The target was a CopY family transcriptional regulator from Candidatus Roizmanbacteria.

Target sequence: METRVLGDLEQQVMNIVWKCNGCSVRDVVIEIKKKKKIAYTTVATILQRLFDKKVVDRKVQKKGYWYFPRISKESYIKTLAKSFLQKMTHSFGDVAIASFAESLESLPKDKKKYLLQLLKNQK

Starting binder sequence: NAEEKLEDVRFLRYQAEQLEDLLVDAAEEGELDISPEEIEKAFKSFDTGLDAMAEEIQKKANQ

This is the structural model for those sequences.
Amino acid sequence: METRVLGDLEQQVMNIVWKCNGCSVRDVVIEIKKKKKIAYTTVATILQRLFDKKVVDRKVQKKGYWYFPRISKESYIKTLAKSFLQKMTHSFGDVAIASFAESLESLPKDKKKYLLQLLKNQK
Amino acid sequence: NAEEKLEDVRFLRYQAEQLEDLLVDAAEEGELDISPEEIEKAFKSFDTGLDAMAEEIQKKANQ
Repeated sequence: METRVLGDLEQQVMNIVWKCNGCSVRDVVIEIKKKKKIAYTTVATILQRLFDKKVVDRKVQKKGYWYFPRISKESYIKTLAKSFLQKMTHSFGDVAIASFAESLESLPKDKKKYLLQLLKNQK
Repeated sequence: NAEEKLEDVRFLRYQAEQLEDLLVDAAEEGELDISPEEIEKAFKSFDTGLDAMAEEIQKKANQ
């Protein structure tokens, strides 16, 4: 099973789905339109794609579907962090991991530890 | 080759941006014990490191 990293627009849609926890295509359209133009059919296609990828679930509600997150935001952050760290190691080796850790030096020690623990998916 | 490595840097930058966006959003919602500003500062520092890596790859390719 391959780790699935969402596209930019897919991630924007999921950020809304995580907040509403049971929303229609129109609910998502309304939220995105606060920041940019988007077509109803584009959002509907993206939600269908997320359902096909088992990232969201859905139930029949009135005249359409009511979408729910199937994975938590926290779980997806860990998946994305794992993919990010794996790409660093694969492409540039352990030196890249050290460079990323160095980039966190601007953080207080407890915040650096917290962030690194959040991003690591293993003990 | 240099072209593949530069593409890898672009992809890694994309992944870092996606991760930063989610972390910032979670922090703004009060879900993390770290501020959006702290996250943004750390990822900006990392982005600068990626620029340096890409520059070094390009320099070596030009030699």

All structures and binding effects described here were predicted by computation, and none was measured in an experiment.

The first design changed the binder's glutamine 15 to leucine and was predicted to improve binding. Gln15, in the first helix, had hydrogen-bonded to the target's Ser83 and rested against Phe84. Leucine gave up the hydrogen bond but packed against target Val5 as well as Ser83 and Phe84. This largely nonpolar patch seemed to reward a well-fitted hydrocarbon side chain more than a polar bond. The Leu15 design became the parent sequence, the one on which further mutations were made.

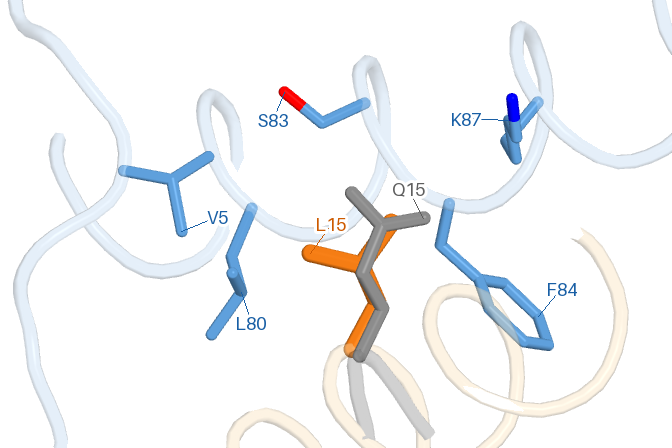
Glutamine 15 to leucine, with the old side chain in gray, the new one in orange, and target Val5, Leu80, Ser83, Phe84 and Lys87 in blue. Here and below, any dashes link polar atoms that lie close in one sampled model; the description keeps to bonds found in a majority of the models.

Mutating glutamate 38 to lysine, in the binder's second helix, weakened the modelled interaction. Glu38 had lain against the target's Leu107 and Lys111, whereas the lysine found no lasting partner. Placing a positive charge near Lys111 may have pushed the side chain away, costing it the contact with Leu107 too. The parent sequence kept Glu38.

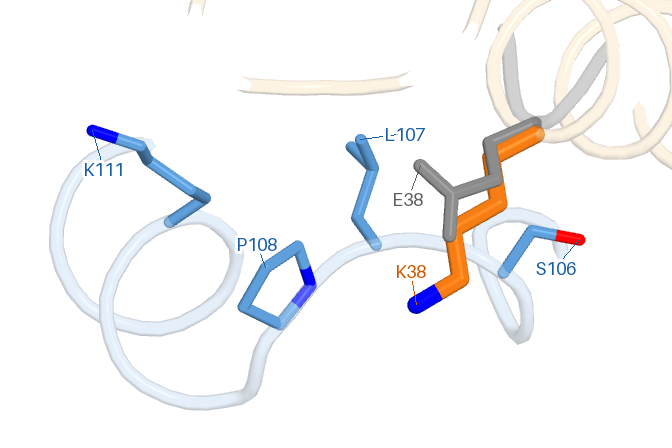
Glutamate 38 to lysine, shown with target Ser106, Leu107, Pro108 and Lys111.

Changing the binder's phenylalanine 46 to lysine was predicted to impair binding severely. From the second helix, the aromatic ring had nestled against the target's Phe84, Met88 and Phe100, and lysine held none of these contacts. On the other helix, binder Gln18 also lost its hydrogen bonds to target Asp8 and Gln11. Burying a charge among nonpolar side chains is costly, which probably explained a disturbance reaching well beyond the mutated site. The mutation was discarded.

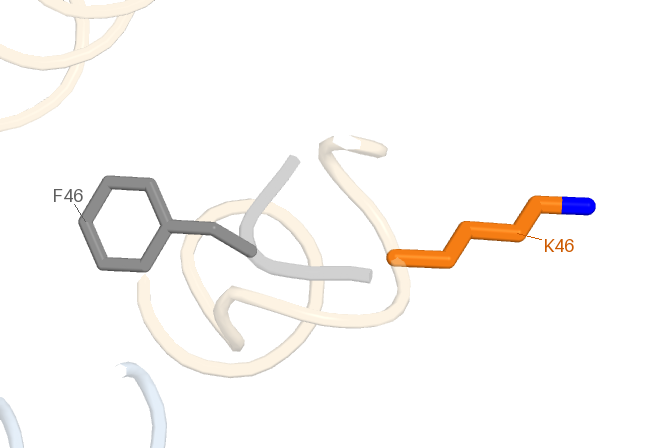
Phenylalanine 46 to lysine, with the previous binder superimposed on the new pose.

With the mutation of glycine 49 to histidine, farther along the second helix, the modelled interaction grew stronger. Glycine, having no side chain, had made no consistent contact with the target. Histidine reached across to target Ser99, and binder Leu15 picked up a contact with target Lys87. The polar ring plausibly filled unused space beside a polar part of the target surface. His49 joined Leu15 in the parent sequence.

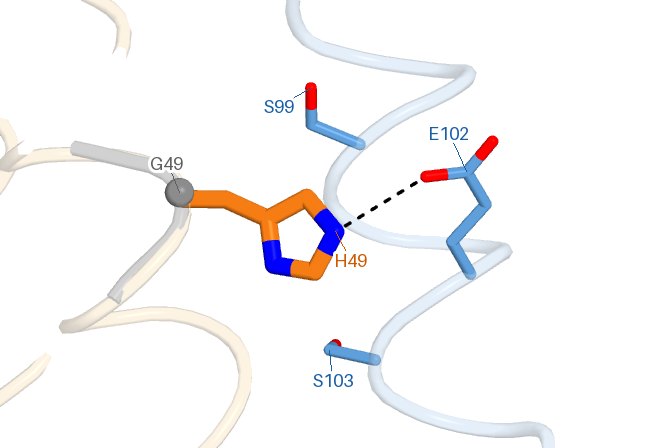
Glycine 49 to histidine, shown with target Ser99, Glu102 and Ser103.

The next design took the binder's aspartate 21 to serine and left predicted binding about the same. Asp21, in the first helix, had sat close to another negative charge, the target's Asp8. Serine removed that pairing and only grazed target Gln11. Neighboring like charges can look like an obvious flaw, but this pair apparently cost little. Asp21 stayed.

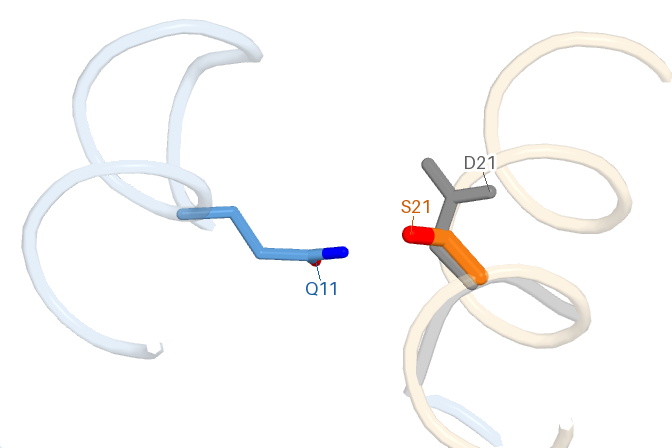
Aspartate 21 to serine, shown with target Gln11.

When the binder was mutated from leucine 15 to valine, the modelled interaction became much weaker. Leucine had touched the target's Val5, Ser83, Phe84 and Lys87; valine kept only Phe84 from that group and added Leu80. Nearby, binder Leu19 lost its contacts with target Ala81 and Phe84. Valine is also nonpolar, but it is shorter, branches next to the backbone and is less comfortable in a helix, so reach and shape probably mattered alongside hydrophobicity. Leu15 was retained.

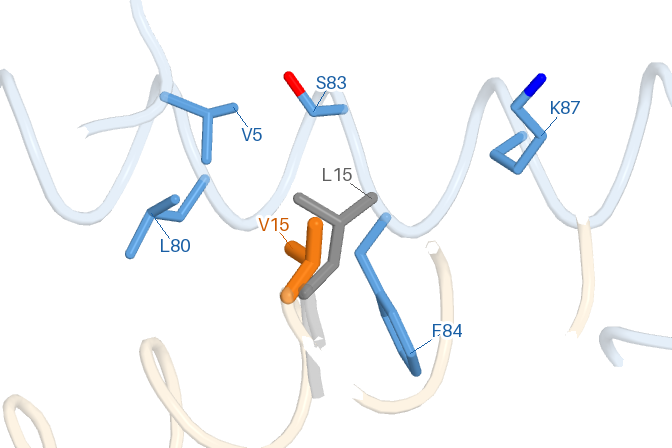
Leucine 15 to valine, shown with target Val5, Leu80, Ser83, Phe84 and Lys87.

In the loop between the binder's helices, changing aspartate 33 to lysine made little difference to predicted binding. The salt bridge and backbone hydrogen bond to target Lys111 disappeared, while the packing and backbone hydrogen bond to target Tyr114 survived. Binder Glu38 formed its own salt bridge with Lys111, which may have offset the loss. The parent sequence was left as it was.

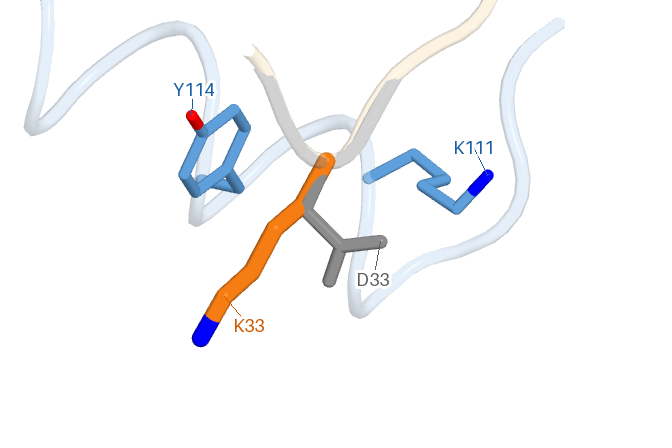
Aspartate 33 to lysine, shown with target Lys111 and Tyr114.

A mutation of aspartate 25 to glycine, in the binder's first helix, left the modelled interaction about as strong as before. Asp25 had formed salt bridges with the target's Lys19 and Lys73, while glycine merely brushed Lys73. Binder Asp21, however, gained hydrogen bonds to target Gln11 and Asn15 and no longer sat close to target Asp8. Either this rearrangement compensated or the salt bridges were worth little, as is common for those exposed to water. The glycine was not adopted.

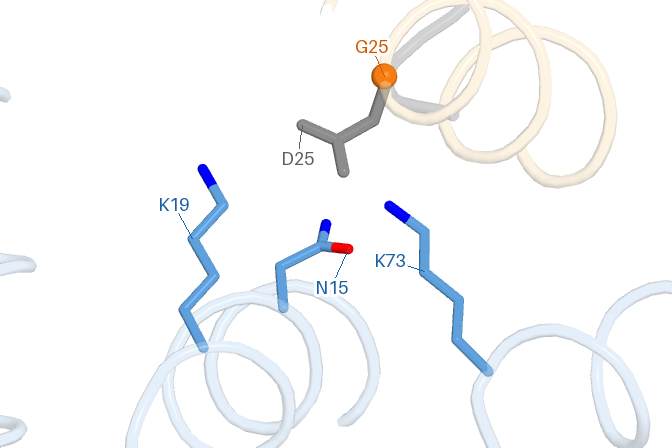
Aspartate 25 to glycine, shown with target Asn15, Lys19 and Lys73.

Changing alanine 42 to valine, in the binder's second helix, was predicted to improve binding. Alanine had reached only the target's Leu107, whereas valine also met Phe100, Ser103 and Leu104. Its binder neighbors gained too: Phe43 settled against target Phe100, and both Ser45 and the backbone of Phe46 hydrogen-bonded to target Ser103. The added methyl groups appeared to fill a mostly hydrophobic hollow that alanine had left partly empty. Val42 was carried forward with Leu15 and His49.

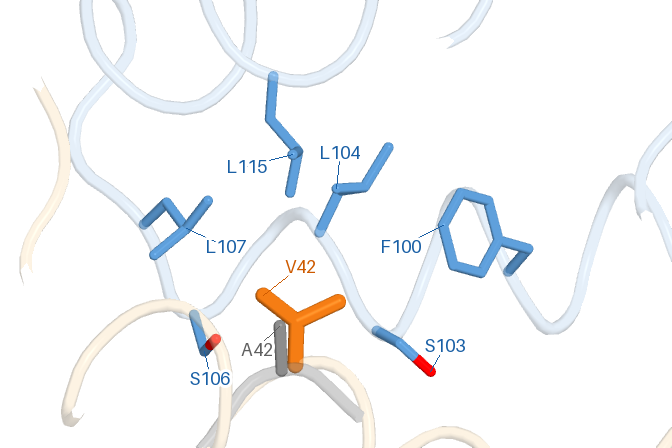
Alanine 42 to valine, shown with target Phe100, Ser103, Leu104, Ser106, Leu107 and Leu115.

On this new parent sequence, mutating phenylalanine 11 to methionine had no clear effect on predicted binding. From the binder's first helix, both side chains leaned on the target's Lys87. Lysine has a long hydrocarbon stem beneath its charged tip, and a flexible methionine seemed as suitable a partner for it as an aromatic ring. Phe11 remained.

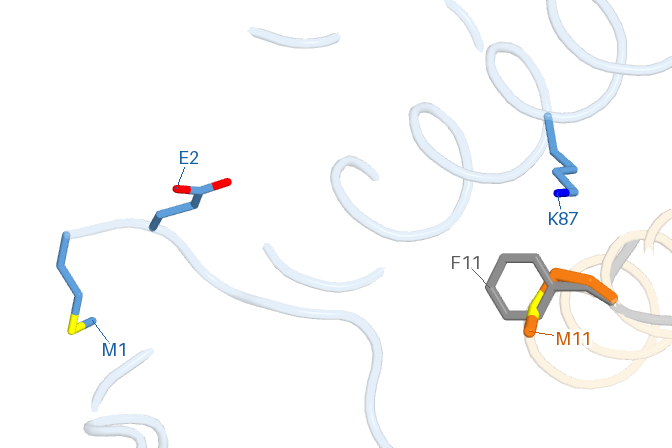
Phenylalanine 11 to methionine, shown with target Met1, Glu2 and Lys87.

The design that changed the binder's glutamate 38 to glutamine was predicted to bind about as well as the parent sequence. Glutamine stayed against target Leu107 but lost Lys111, and binder Asp25 gained a hydrogen bond to target Asn15. Set beside the earlier lysine design, this suggested that position 38 did not need a negative charge, although a positive one was unwelcome. The mutation was not kept.

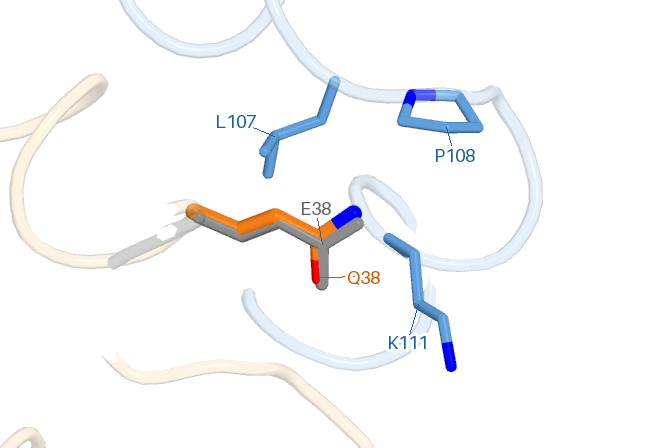
Glutamate 38 to glutamine, shown with target Leu107, Pro108 and Lys111.

Taking the binder's phenylalanine 11 to leucine left the strength of the modelled interaction essentially unchanged. Leucine lay against target Lys87, just as phenylalanine and methionine had. The position appeared to accept sizeable nonpolar side chains of quite different shapes, and the parent sequence again kept Phe11.

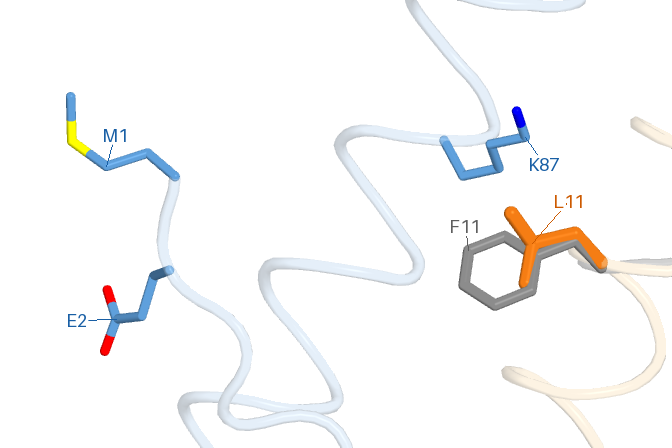
Phenylalanine 11 to leucine, shown with target Met1, Glu2 and Lys87.

Near the start of the binder's first helix, mutating lysine 5 to tyrosine was predicted to be neutral for binding. Lysine had only skimmed the target's Phe92, and tyrosine made fuller contact with it. Aromatic rings often pair favorably, so the contacts alone did not explain the lack of benefit. Lys5 stayed in place.

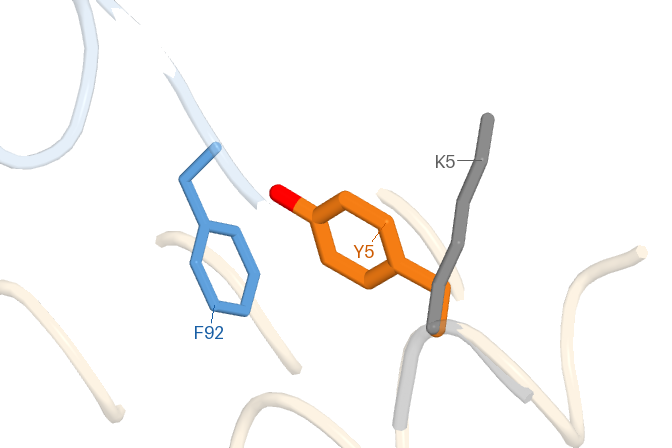
Lysine 5 to tyrosine, shown with target Phe92.

A change of isoleucine 57 to leucine, late in the binder's second helix, scarcely altered the modelled interaction. Both isomers made only glancing contact with target Phe92, so moving the branch point presumably had little to act on. A new hydrogen bond from binder Lys5 to the backbone of target Ser91 brought no evident advantage, and Ile57 was retained.

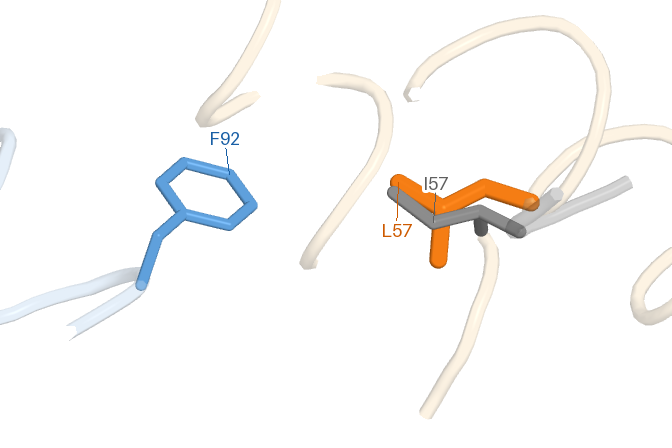
Isoleucine 57 to leucine, shown with target Phe92.

Mutating the binder's leucine 15 to glutamate was predicted to impair binding greatly. Glutamate hydrogen-bonded to target Ser83 and still touched Ser83 and Phe84, but it lost Val5 and Lys87. Contacts also vanished between binder Gln18 and target Leu80, and between binder Val42 and target Phe100. The carboxylate formed no salt bridge with Lys87, and its hydrogen bond probably could not repay the cost of shedding water beside Phe84. Leucine remained the preferred residue among those tried here.

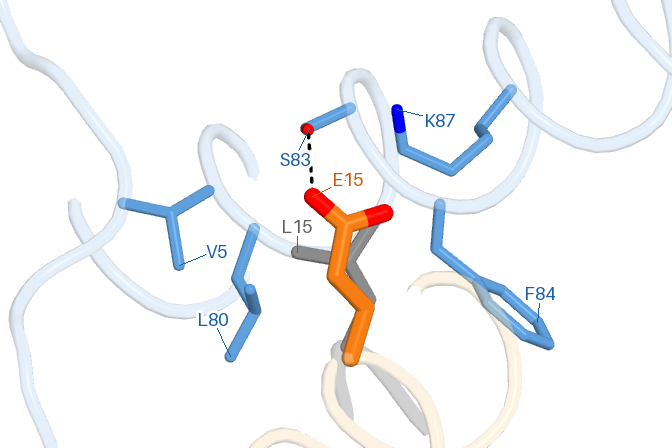
Leucine 15 to glutamate, shown with target Val5, Leu80, Ser83, Phe84 and Lys87.

After a mutation of aspartate 33 to alanine in the binder's loop, predicted binding held roughly level. Like lysine at this position, alanine lost the links to target Lys111 but preserved the packing and backbone hydrogen bond to target Tyr114. Binder Glu38 again took over the salt bridge to Lys111, and binder Ile34 gained contact with target Leu107. The loop's hold on Tyr114 thus seemed largely independent of the side chain at position 33. Asp33 was kept.

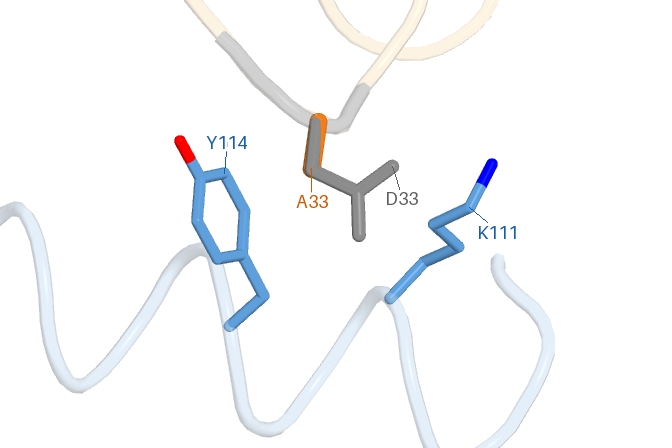
Aspartate 33 to alanine, shown with target Lys111 and Tyr114.

Reversing a binder charge by mutating aspartate 21 to lysine made the modelled interaction neither clearly stronger nor weaker. The like-charge pairing with target Asp8 became a salt bridge. Elsewhere the changes were mixed: binder Asp25 and Ile34 gained contacts with target Asn15 and Leu107, respectively, while binder Gln18 and Phe43 lost theirs with target Leu80 and Phe100. Together with the serine design, this implied that charge at position 21 mattered little. The parent sequence did not change.

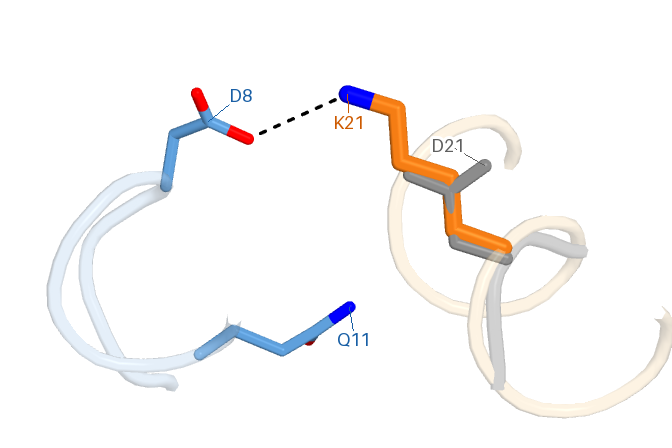
Aspartate 21 to lysine, shown with target Asp8 and Gln11.

The best design overall combined glutamine 15 to leucine, alanine 42 to valine and glycine 49 to histidine. It was predicted to bind far better than the starting binder, and its interface was modelled with confidence.

Final binder sequence: NAEEKLEDVRFLRYLAEQLEDLLVDAAEEGELDISPEEIEKVFKSFDTHLDAMAEEIQKKANQ

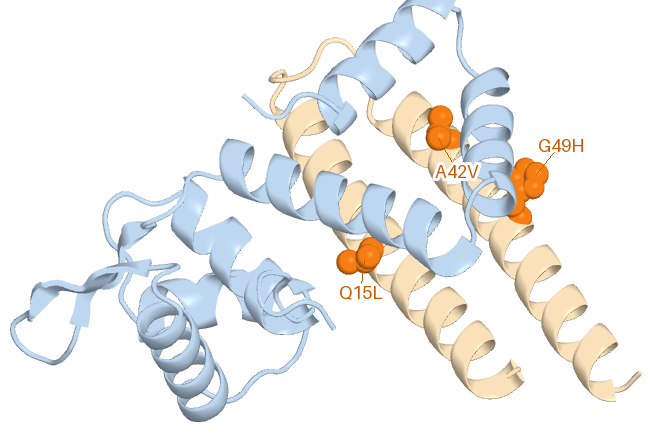
The whole final complex, with the target in pale blue, the binder in pale orange, and the mutated side chains Leu15, Val42 and His49 as orange spheres.

Taken together, the predictions favored a binder that covered the target's hydrophobic surface around Phe84, Met88, Phe100 and Leu107 with closely fitting nonpolar side chains. On the binder, that meant leucine at position 15, valine rather than alanine at 42, and the large ring of Phe46 left intact, with histidine at 49 extending the interface to target Ser99 and Glu102. Binder Leu12, Leu19 and Leu22 added nonpolar packing, and Tyr14 and Gln18 supplied hydrogen bonds, although none of these was tested by mutation.

The predictions argued against putting a charge into the hydrophobic center, as with glutamate at binder position 15 or lysine at 46, against shortening Leu15 to valine, and against lysine at 38 near the target's Lys111, where glutamate and glutamine both served. Binder positions 5, 11, 21, 25, 33 and 57 tolerated the mutations tried without benefiting from them. For this target, making or breaking salt bridges at positions 21, 25 and 33 did little to predicted binding, and the gains came with side chains that fitted against more of the target's surface.